# A Nanobody Against an Anti-Sigma Factor Antagonist

The site on this anti-sigma factor antagonist from Phycisphaerae posed a problem of mixed chemistry. Its helices carried valines, leucines and isoleucines, which favor burial, close to arginines and glutamates, which need water or a polar partner. A binder had to cover the first kind without stranding the second.

Target sequence: MNDRTPLKVTTSDHDGARVLHPQGEIGYQEAPEFRTFVRAAFDAKPRAVVVDLGGVAYMGTPGVATLVEGLQISKRVGIPLVVAAMNDRVRAIFEIARLHTVFKIAASVDEAVKP

The starting design was a 126-residue nanobody: QVQLVESGGGLVQPGGSLRLSCAASGSIADFDGHGWYRQAPGKQRELVAHILLLDFAIYADSVKGRFTISRDNAKNTVYLQMNSLKPEDTAVYYCNEVVIDNLDRPTRPPRGYESWGQGTQVTVSS

The predicted pose of the binder on its target:
């Protein structure tokens, strides 16, 4: 029996930026659904895509890979991708994976949505 | 336990080429990231090249166009092809491998871990 709380993703728009608000943990079981939201955000052709990681307690390798796929889409279509509001645990994972050298990172969603 | 073994360093003239190899010895490990770093005397260790998840490679500006990182998954080996070598490329080169923890093992540390080789000397004589 799987006791995990399902991943919940909401979206919002701010001055043409599309903001994703995943809540929970993003591992092997959650990554396929999260990927769908990331792709849909870019398909909407916003000014920018922002991923609010403030509700994300932890990410495993599959979750991190989904963000890297998002970065690849971002570079291909020319729409900026910003990750925001990481807690220390998620930030440590970004640093060990060297993602802090390639992602635009903001301390808050408010900063991430600014042009 | 995995040990990383670098090879391919040596002395080369300016303009020459070297190919560094990094192989995991002992148990085969499924690494999430692969990289090369270097440290010149009196300087801090710096990134040279890194393959991120999904084979997304990054390079230091000083080596772009001259160095190529690649991976042979069948041999569990990472390579650094170094062309057009310059005296400023002289350094000890270190292999780096990364594992990111995942949610399947909640009792492990929440951070991933990384492994380093012992280094191989590259010397480009002027």
């Amino acid at each position: 029996m799987n006791d995990r709380t399902p991943l919940k993703v909401t979206t919002s728009d701010h001055d043409g930026a599309r903001v994703l608000h995943p809540q929970g943990e993003i591992g092997y079981q959650e990554a396929p659904e999260f990927r769908t939201f990331v792709r849909a955000a870019f398909d909407a052709k916003p000014r920018a895509v922002v991923v609010d990681l403030g509700g994300v307690a932890y990410m495993g390798t599959p979750g991190v890979a989904t963000l890297v796929e998002g970065l690849q889409i971002s570079k291909r279509v020319g729409i900026p991708l910003v990750v925001a509001a990481m807690n220390d645990r998620v930030r440590a994972i970004f640093e060990i994976a060297r993602l802090h050298t390639v992602f635009k990172i903001a301390a808050s969603v408010d900063e991430a949505v600014k042009p | 336990q995995v040990q990383l073994v670098e090879s391919g360093g040596g002395l080369v003239q300016p303009g020459g080429s070297l190919r560094l190899s990094c192989a995991a010895s002992g148990s085969i490990a499924d690494f999430d990231g692969h990289g090369w770093y270097r440290q010149a005397p009196g300087k801090q260790r710096e990134l040279v090249a890194h393959i991120l998840l999904l084979d997304f490679a990054i390079y230091a500006d000083s080596v772009k166009g001259r160095f190529t990182i690649s991976r042979d998954n069948a041999k569990n080996t990472v390579y650094l092809q170094m062309n057009s070598l310059k005296p400023e490329d002289t350094a000890v080169y270190y292999c780096n491998e990364v594992v990111i923890d995942n949610l399947d093992r909640p009792t492990r540390p929440p951070r991933g871990y990384e492994s380093w080789g012992q280094g191989t000397q590259v010397t480009v004589s002027s």

Residues are numbered sequentially along each chain, not by an antibody convention. All structures and binding changes were computed, and none was measured in the lab. Each round edited the best design so far, called the reference.

## The edges of CDR1 and CDR3

Round 1 made F31Y in the binder's CDR1, where the phenylalanine had no steady hold on the target. The model expected binding to rise, and the edit was kept. The tyrosine made no lasting contact either, and binder L103 left target R4, so the contacts did not explain the gain.

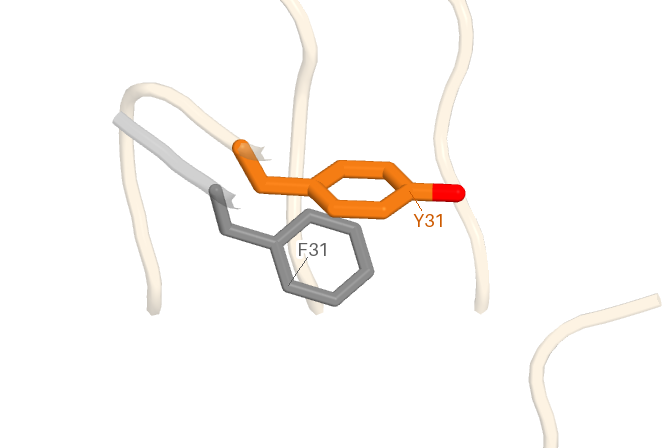
F31Y, with no target residue near enough to draw; close-ups show old side chains in gray, new ones in orange and target residues in blue. In every panel, a dashed line is a polar contact in that particular model; a bond that most other predictions lack is treated as absent in the text.

Round 2 combined R105S and P109Y in CDR3, at two positions without stable target contacts. Predicted binding was higher, and both edits were carried forward. S105 stayed free, but Y109 hydrogen-bonded to target E25 and packed against target E25, Y58 and R89. Binder R108 gained salt bridges to target D3 and E25, the backbone of binder P110 bonded to target Y58, and binder R111 no longer sat near the like charge of target R89. Tyrosine plausibly suited this patch by offering both a ring and a hydroxyl, although neither edit was tested alone.

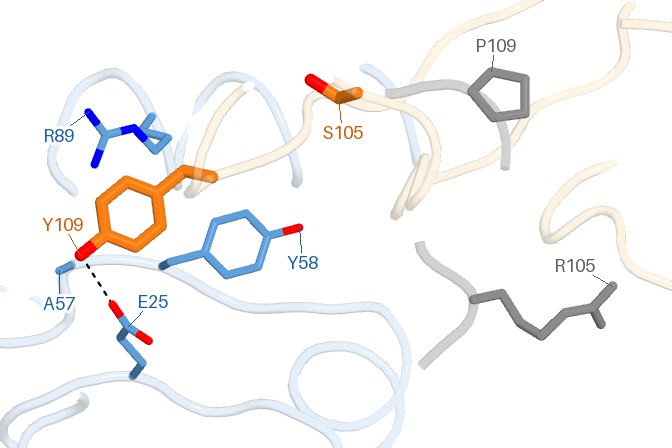
P109Y and R105S with target E25, A57, Y58 and R89, the old binder laid onto the new pose.

## Packing against the helices

Round 3 made V98I in CDR3, where the valine rested on target I96. The variant was predicted to underperform the reference by a wide margin. Isoleucine reached target A97 as well, but binder R108 lost both salt bridges and P110 its backbone bond. The extra carbon may have displaced the loop, trading several polar links for a little packing.

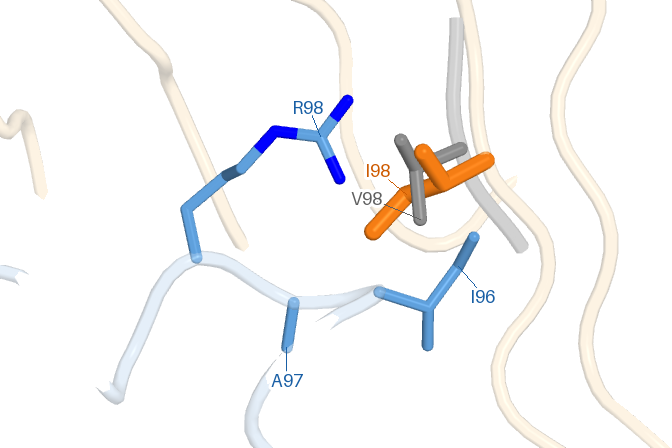
V98I with target I96, A97 and R98.

Round 4 tried L54Y in CDR2, replacing a leucine that lay against target V68 and E69. Here the edit lowered predicted binding. The tyrosine touched only target A65, and binder L53 lost target V64, suggesting that a long, flat ring fitted this helix less well than a branched aliphatic group.

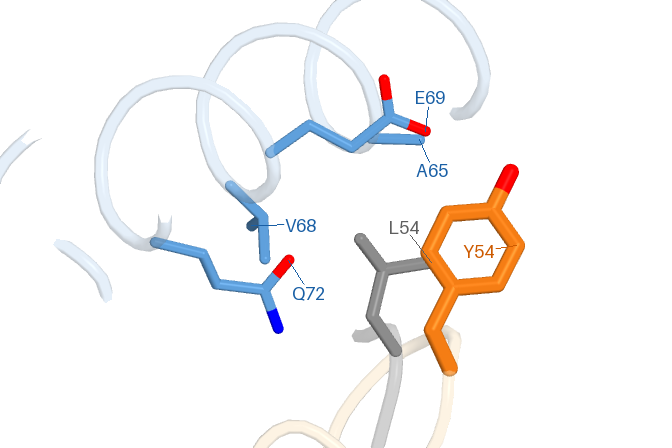
L54Y with target A65, V68, E69 and Q72.

Round 5 shortened a CDR2 leucine that packed against target R98 and V102, through L52V. The modelled association was on par with the reference, which stayed unchanged. Valine settled on target L99, while binder L53 lost target T61 and binder L54 lost target E69. The new hydrophobic contact may have offset those losses.

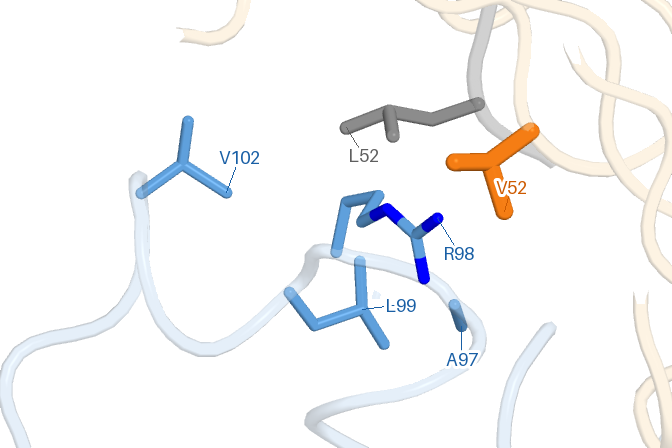
L52V with target A97, R98, L99 and V102.

## Across the three binding loops

Round 6 made T107N at a CDR3 position with no persistent target contact. The model expected binding to rise, and this variant became the reference. Asparagine also stayed clear of the target. A change in the loop's preferred shape was possible, but the contacts offered no explanation.

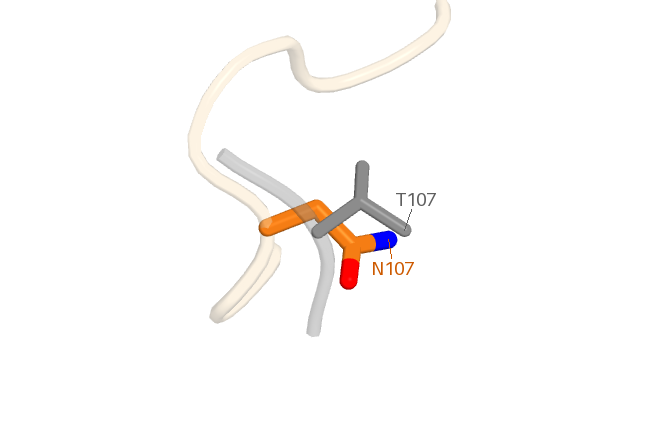
T107N, with no target residue close enough to draw.

Round 7 paired L53I with V98I. Binder L53 had spanned target T61, V64, A65 and V68, and V98 had touched target I96. Computed binding was much lower. The pose shifted, I53 kept only target A65 and V68, and I98 added target R98, which lost its hydrogen bond to binder N96. Since V98I had already done poorly alone, the effect of L53I remained uncertain.

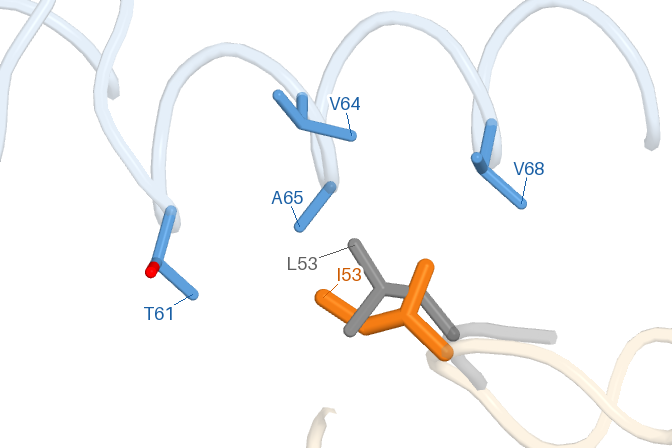
L53I with target T61, V64, A65 and V68.

Round 8 combined G33V in CDR1 with R111T in CDR3, neither original residue having a regular target partner. The variant's predicted binding fell short of the reference. In a shifted pose, V33 packed on target A97 and R98, and T111 grazed target I96. Binder N96 lost its bond to target R98 and binder V98 left target I96, so the added packing seemed to displace existing contacts.

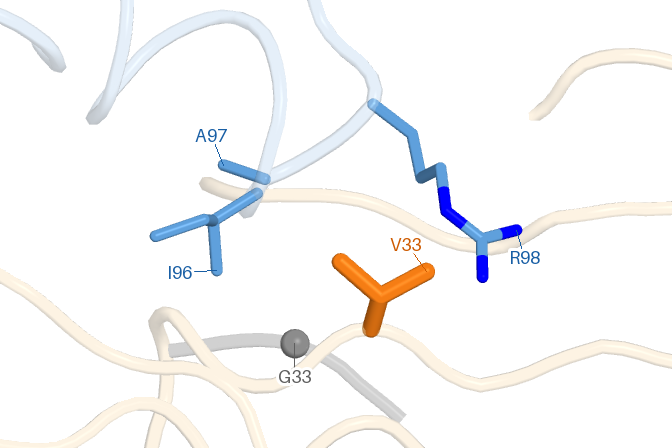
G33V with target I96, A97 and R98.

Round 9 returned to V98I alone, now with N107 present and the valine still on target I96. Here the edit sharply lowered predicted binding. Isoleucine kept that contact, but the pose moved, breaking the hydrogen bonds from binder N96 to target R98 and from binder Y109 to target E25. Every variant carrying it had lost polar links, suggesting little spare room at this position.

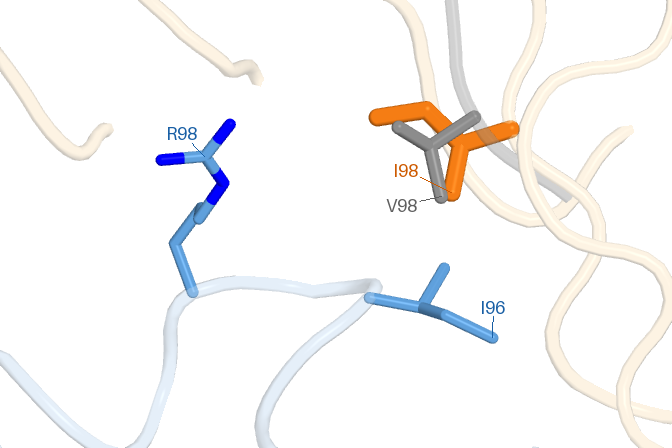
V98I with target I96 and R98.

Round 10 isolated R111T, removing an arginine with no steady target contact. The modelled association was strongly disfavored relative to the reference. Threonine only brushed target I96, while the binder shifted and lost the links from its N96 to target R98 and its R108 to target E25. The arginine may have supported the loop's shape. The milder loss in round 8 suggested that G33V had partly compensated.

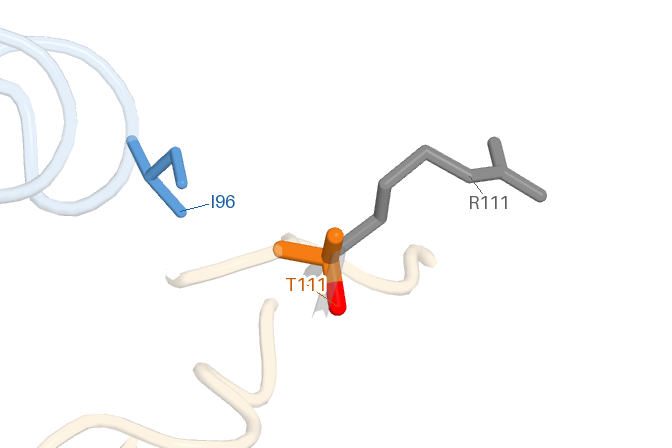
R111T with target I96, the old binder laid onto the new pose.

## Target Y58, T61 and their surroundings

Round 11 made D32T in CDR1, where the aspartate hydrogen-bonded to target T61. The model expected binding to fall steeply. Threonine found no stable partner, the pose shifted, and binder L52 and N96 both lost target R98. The shorter, uncharged side chain probably could not replace a carboxylate that helped position the binder.

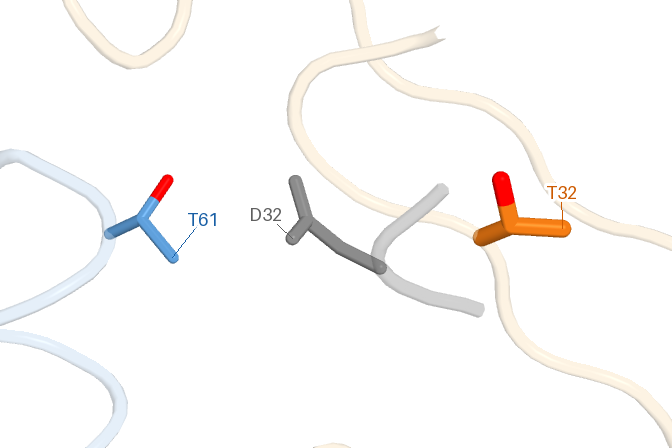
D32T with target T61.

Round 12 tried Y109W in CDR3, where the tyrosine bonded to target E25 and packed against target Y58 and R89. Predicted binding was far lower. In an altered pose, tryptophan lay on target D88, R89 and A92, and binder R108 and P110 lost their polar links to target E25 and Y58. An aromatic ring alone seemed insufficient, and tyrosine's size and hydroxyl probably both mattered.

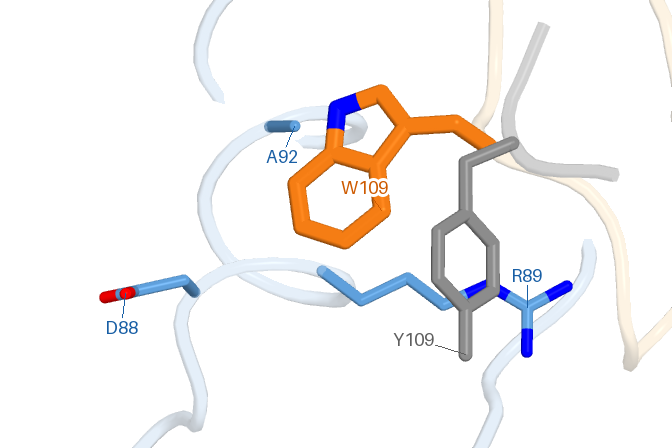
Y109W with target D88, R89 and A92, the old binder laid onto the new pose.

Round 13 made D101L in CDR3. The aspartate had hydrogen-bonded to target Y58 and nestled against target G60 and T61. The variant was predicted to trail the reference badly. Leucine merely packed on target Y58, and binder L52 and L54 lost helix contacts. This spot apparently needed a hydrogen-bond acceptor, which leucine could not supply.

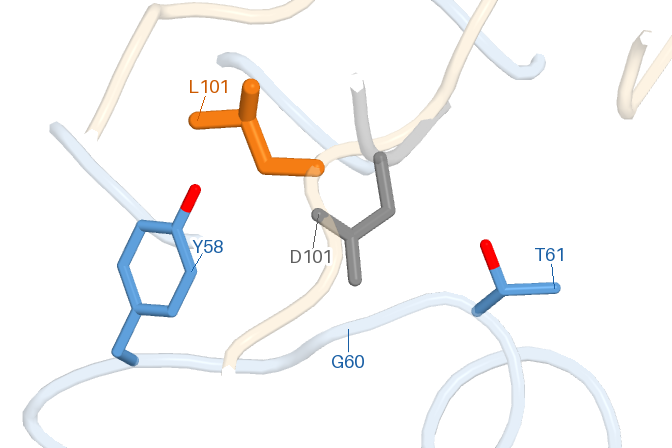
D101L with target Y58, G60 and T61.

## Rings in CDR2 and CDR3

Round 14 made F56P in CDR2, where the phenylalanine leaned on target V102. Here the edit greatly lowered computed binding. Proline touched target Q72 instead, the pose changed, and binder H50 and L52 came off target R98. Both the missing aromatic surface and proline's backbone constraint could have contributed.

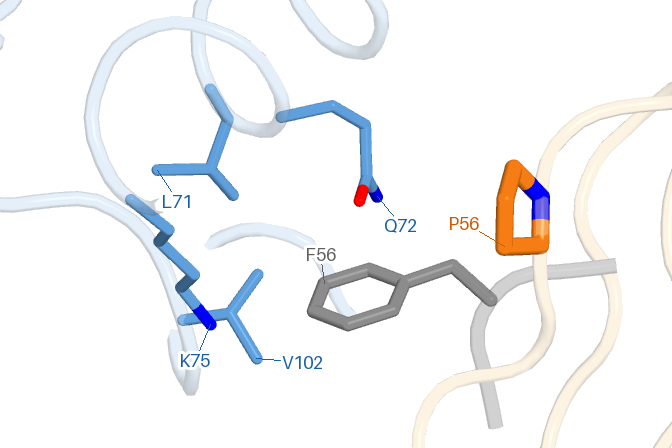
F56P with target L71, Q72, K75 and V102.

Round 15 made P110F in CDR3. The proline had packed against target Y58 and hydrogen-bonded to it through the backbone. The predicted association was heavily disfavored relative to the reference. Phenylalanine held no lasting contact, and the binder shifted. Proline's rigidity had probably presented the backbone to the target in a way that a larger hydrophobic group could not.

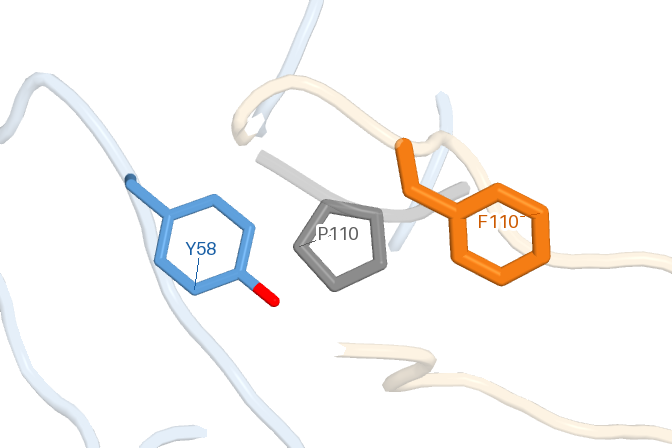
P110F with target Y58.

## Charged partners and the rim

Round 16 joined L103A and R108E in CDR3. Binder L103 had no steady partner, whereas R108 packed on target R4 and formed a salt bridge with target E25. The model expected binding to drop substantially. The pose moved, leaving A103 and E108 with backbone hydrogen bonds to target Y58 and R89, respectively. Reversing the charge near target E25 was a likely cause, though the two edits were not separated.

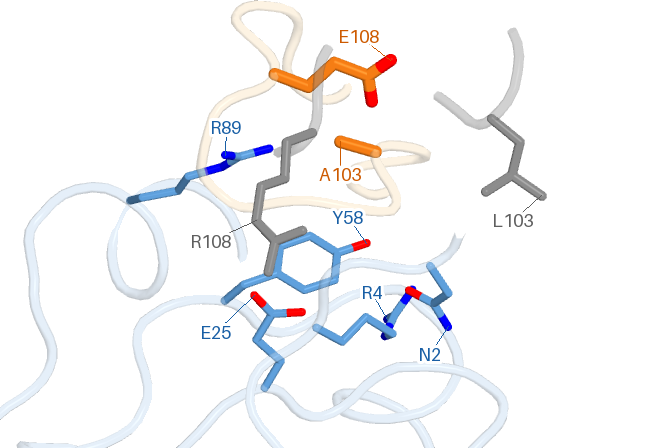
R108E and L103A with target N2, R4, E25, Y58 and R89.

Round 17 made E114D, shortening the CDR3 glutamate that formed a salt bridge with target R98. Modelled binding was much lower. Aspartate kept the bridge and touched target I96, but binder L52 lost target R98 and V102. Maintaining the charge pair with a shorter side chain may have strained the surrounding packing.

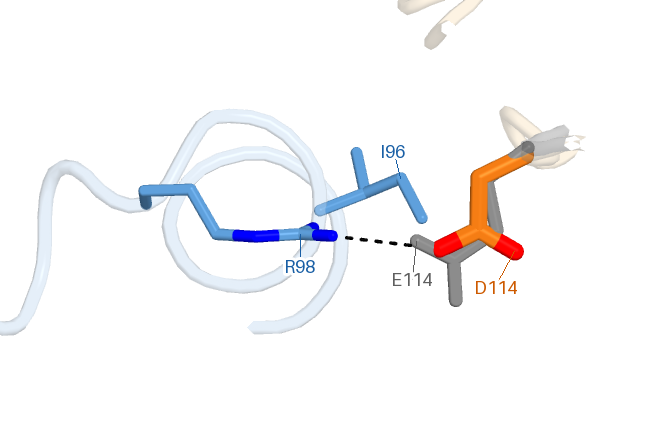
E114D with target I96 and R98.

Round 18 tried I58H in CDR2, where the isoleucine lightly touched target T101 and V102. The variant was predicted to underperform the reference severely. The model could not place it reliably, so no new contacts could be read and the cause remained unclear.

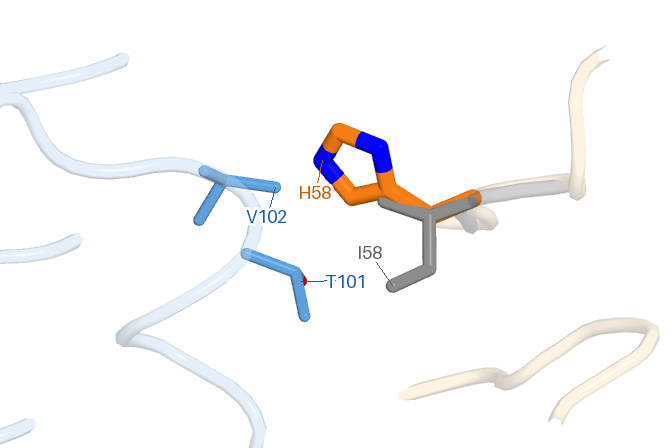
I58H with target T101 and V102, the variant laid onto the earlier design's pose.

## The whole interface

The best design was the round 6 reference, carrying F31Y, R105S, T107N and P109Y. Its predicted binding was far better than that of the start, and the modelled interface was moderately confident.

Final sequence: QVQLVESGGGLVQPGGSLRLSCAASGSIADYDGHGWYRQAPGKQRELVAHILLLDFAIYADSVKGRFTISRDNAKNTVYLQMNSLKPEDTAVYYCNEVVIDNLDSPNRYPRGYESWGQGTQVTVSS

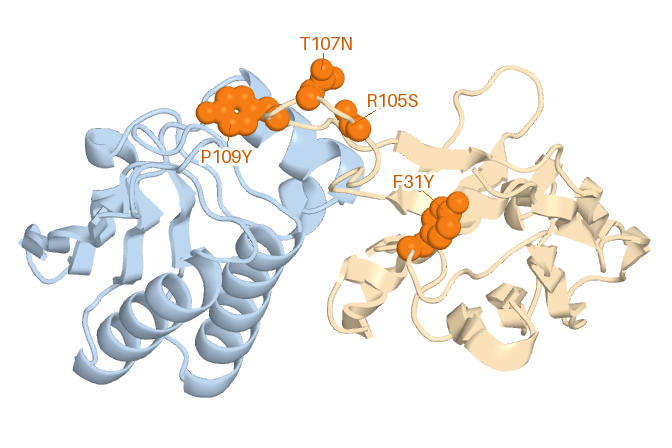
The final complex, with the target pale blue, the binder pale orange and the changed side chains as orange spheres.

The predictions favored aliphatic side chains on the target's helices: leucine at binder positions 53 and 54, leucine or valine at 52, and a compact valine at 98 against target I96. They also favored keeping binder F56 and I58 near target V102.

Around that packing, they favored well-placed polar partners. Target R98 took hydrogen bonds from binder Y37 and N96 and a salt bridge from the full-length glutamate at 114. Binder aspartates 32 and 101 served target T61 and Y58, while binder R108, Y109 and P110 engaged target E25 and Y58.

The predictions argued against added bulk at binder positions 54, 98, 109 and 110, against removing or shortening the contacting acids, and probably against a negative charge at 108. They also favored keeping binder R111, since even a residue without a steady target contact could be costly to replace.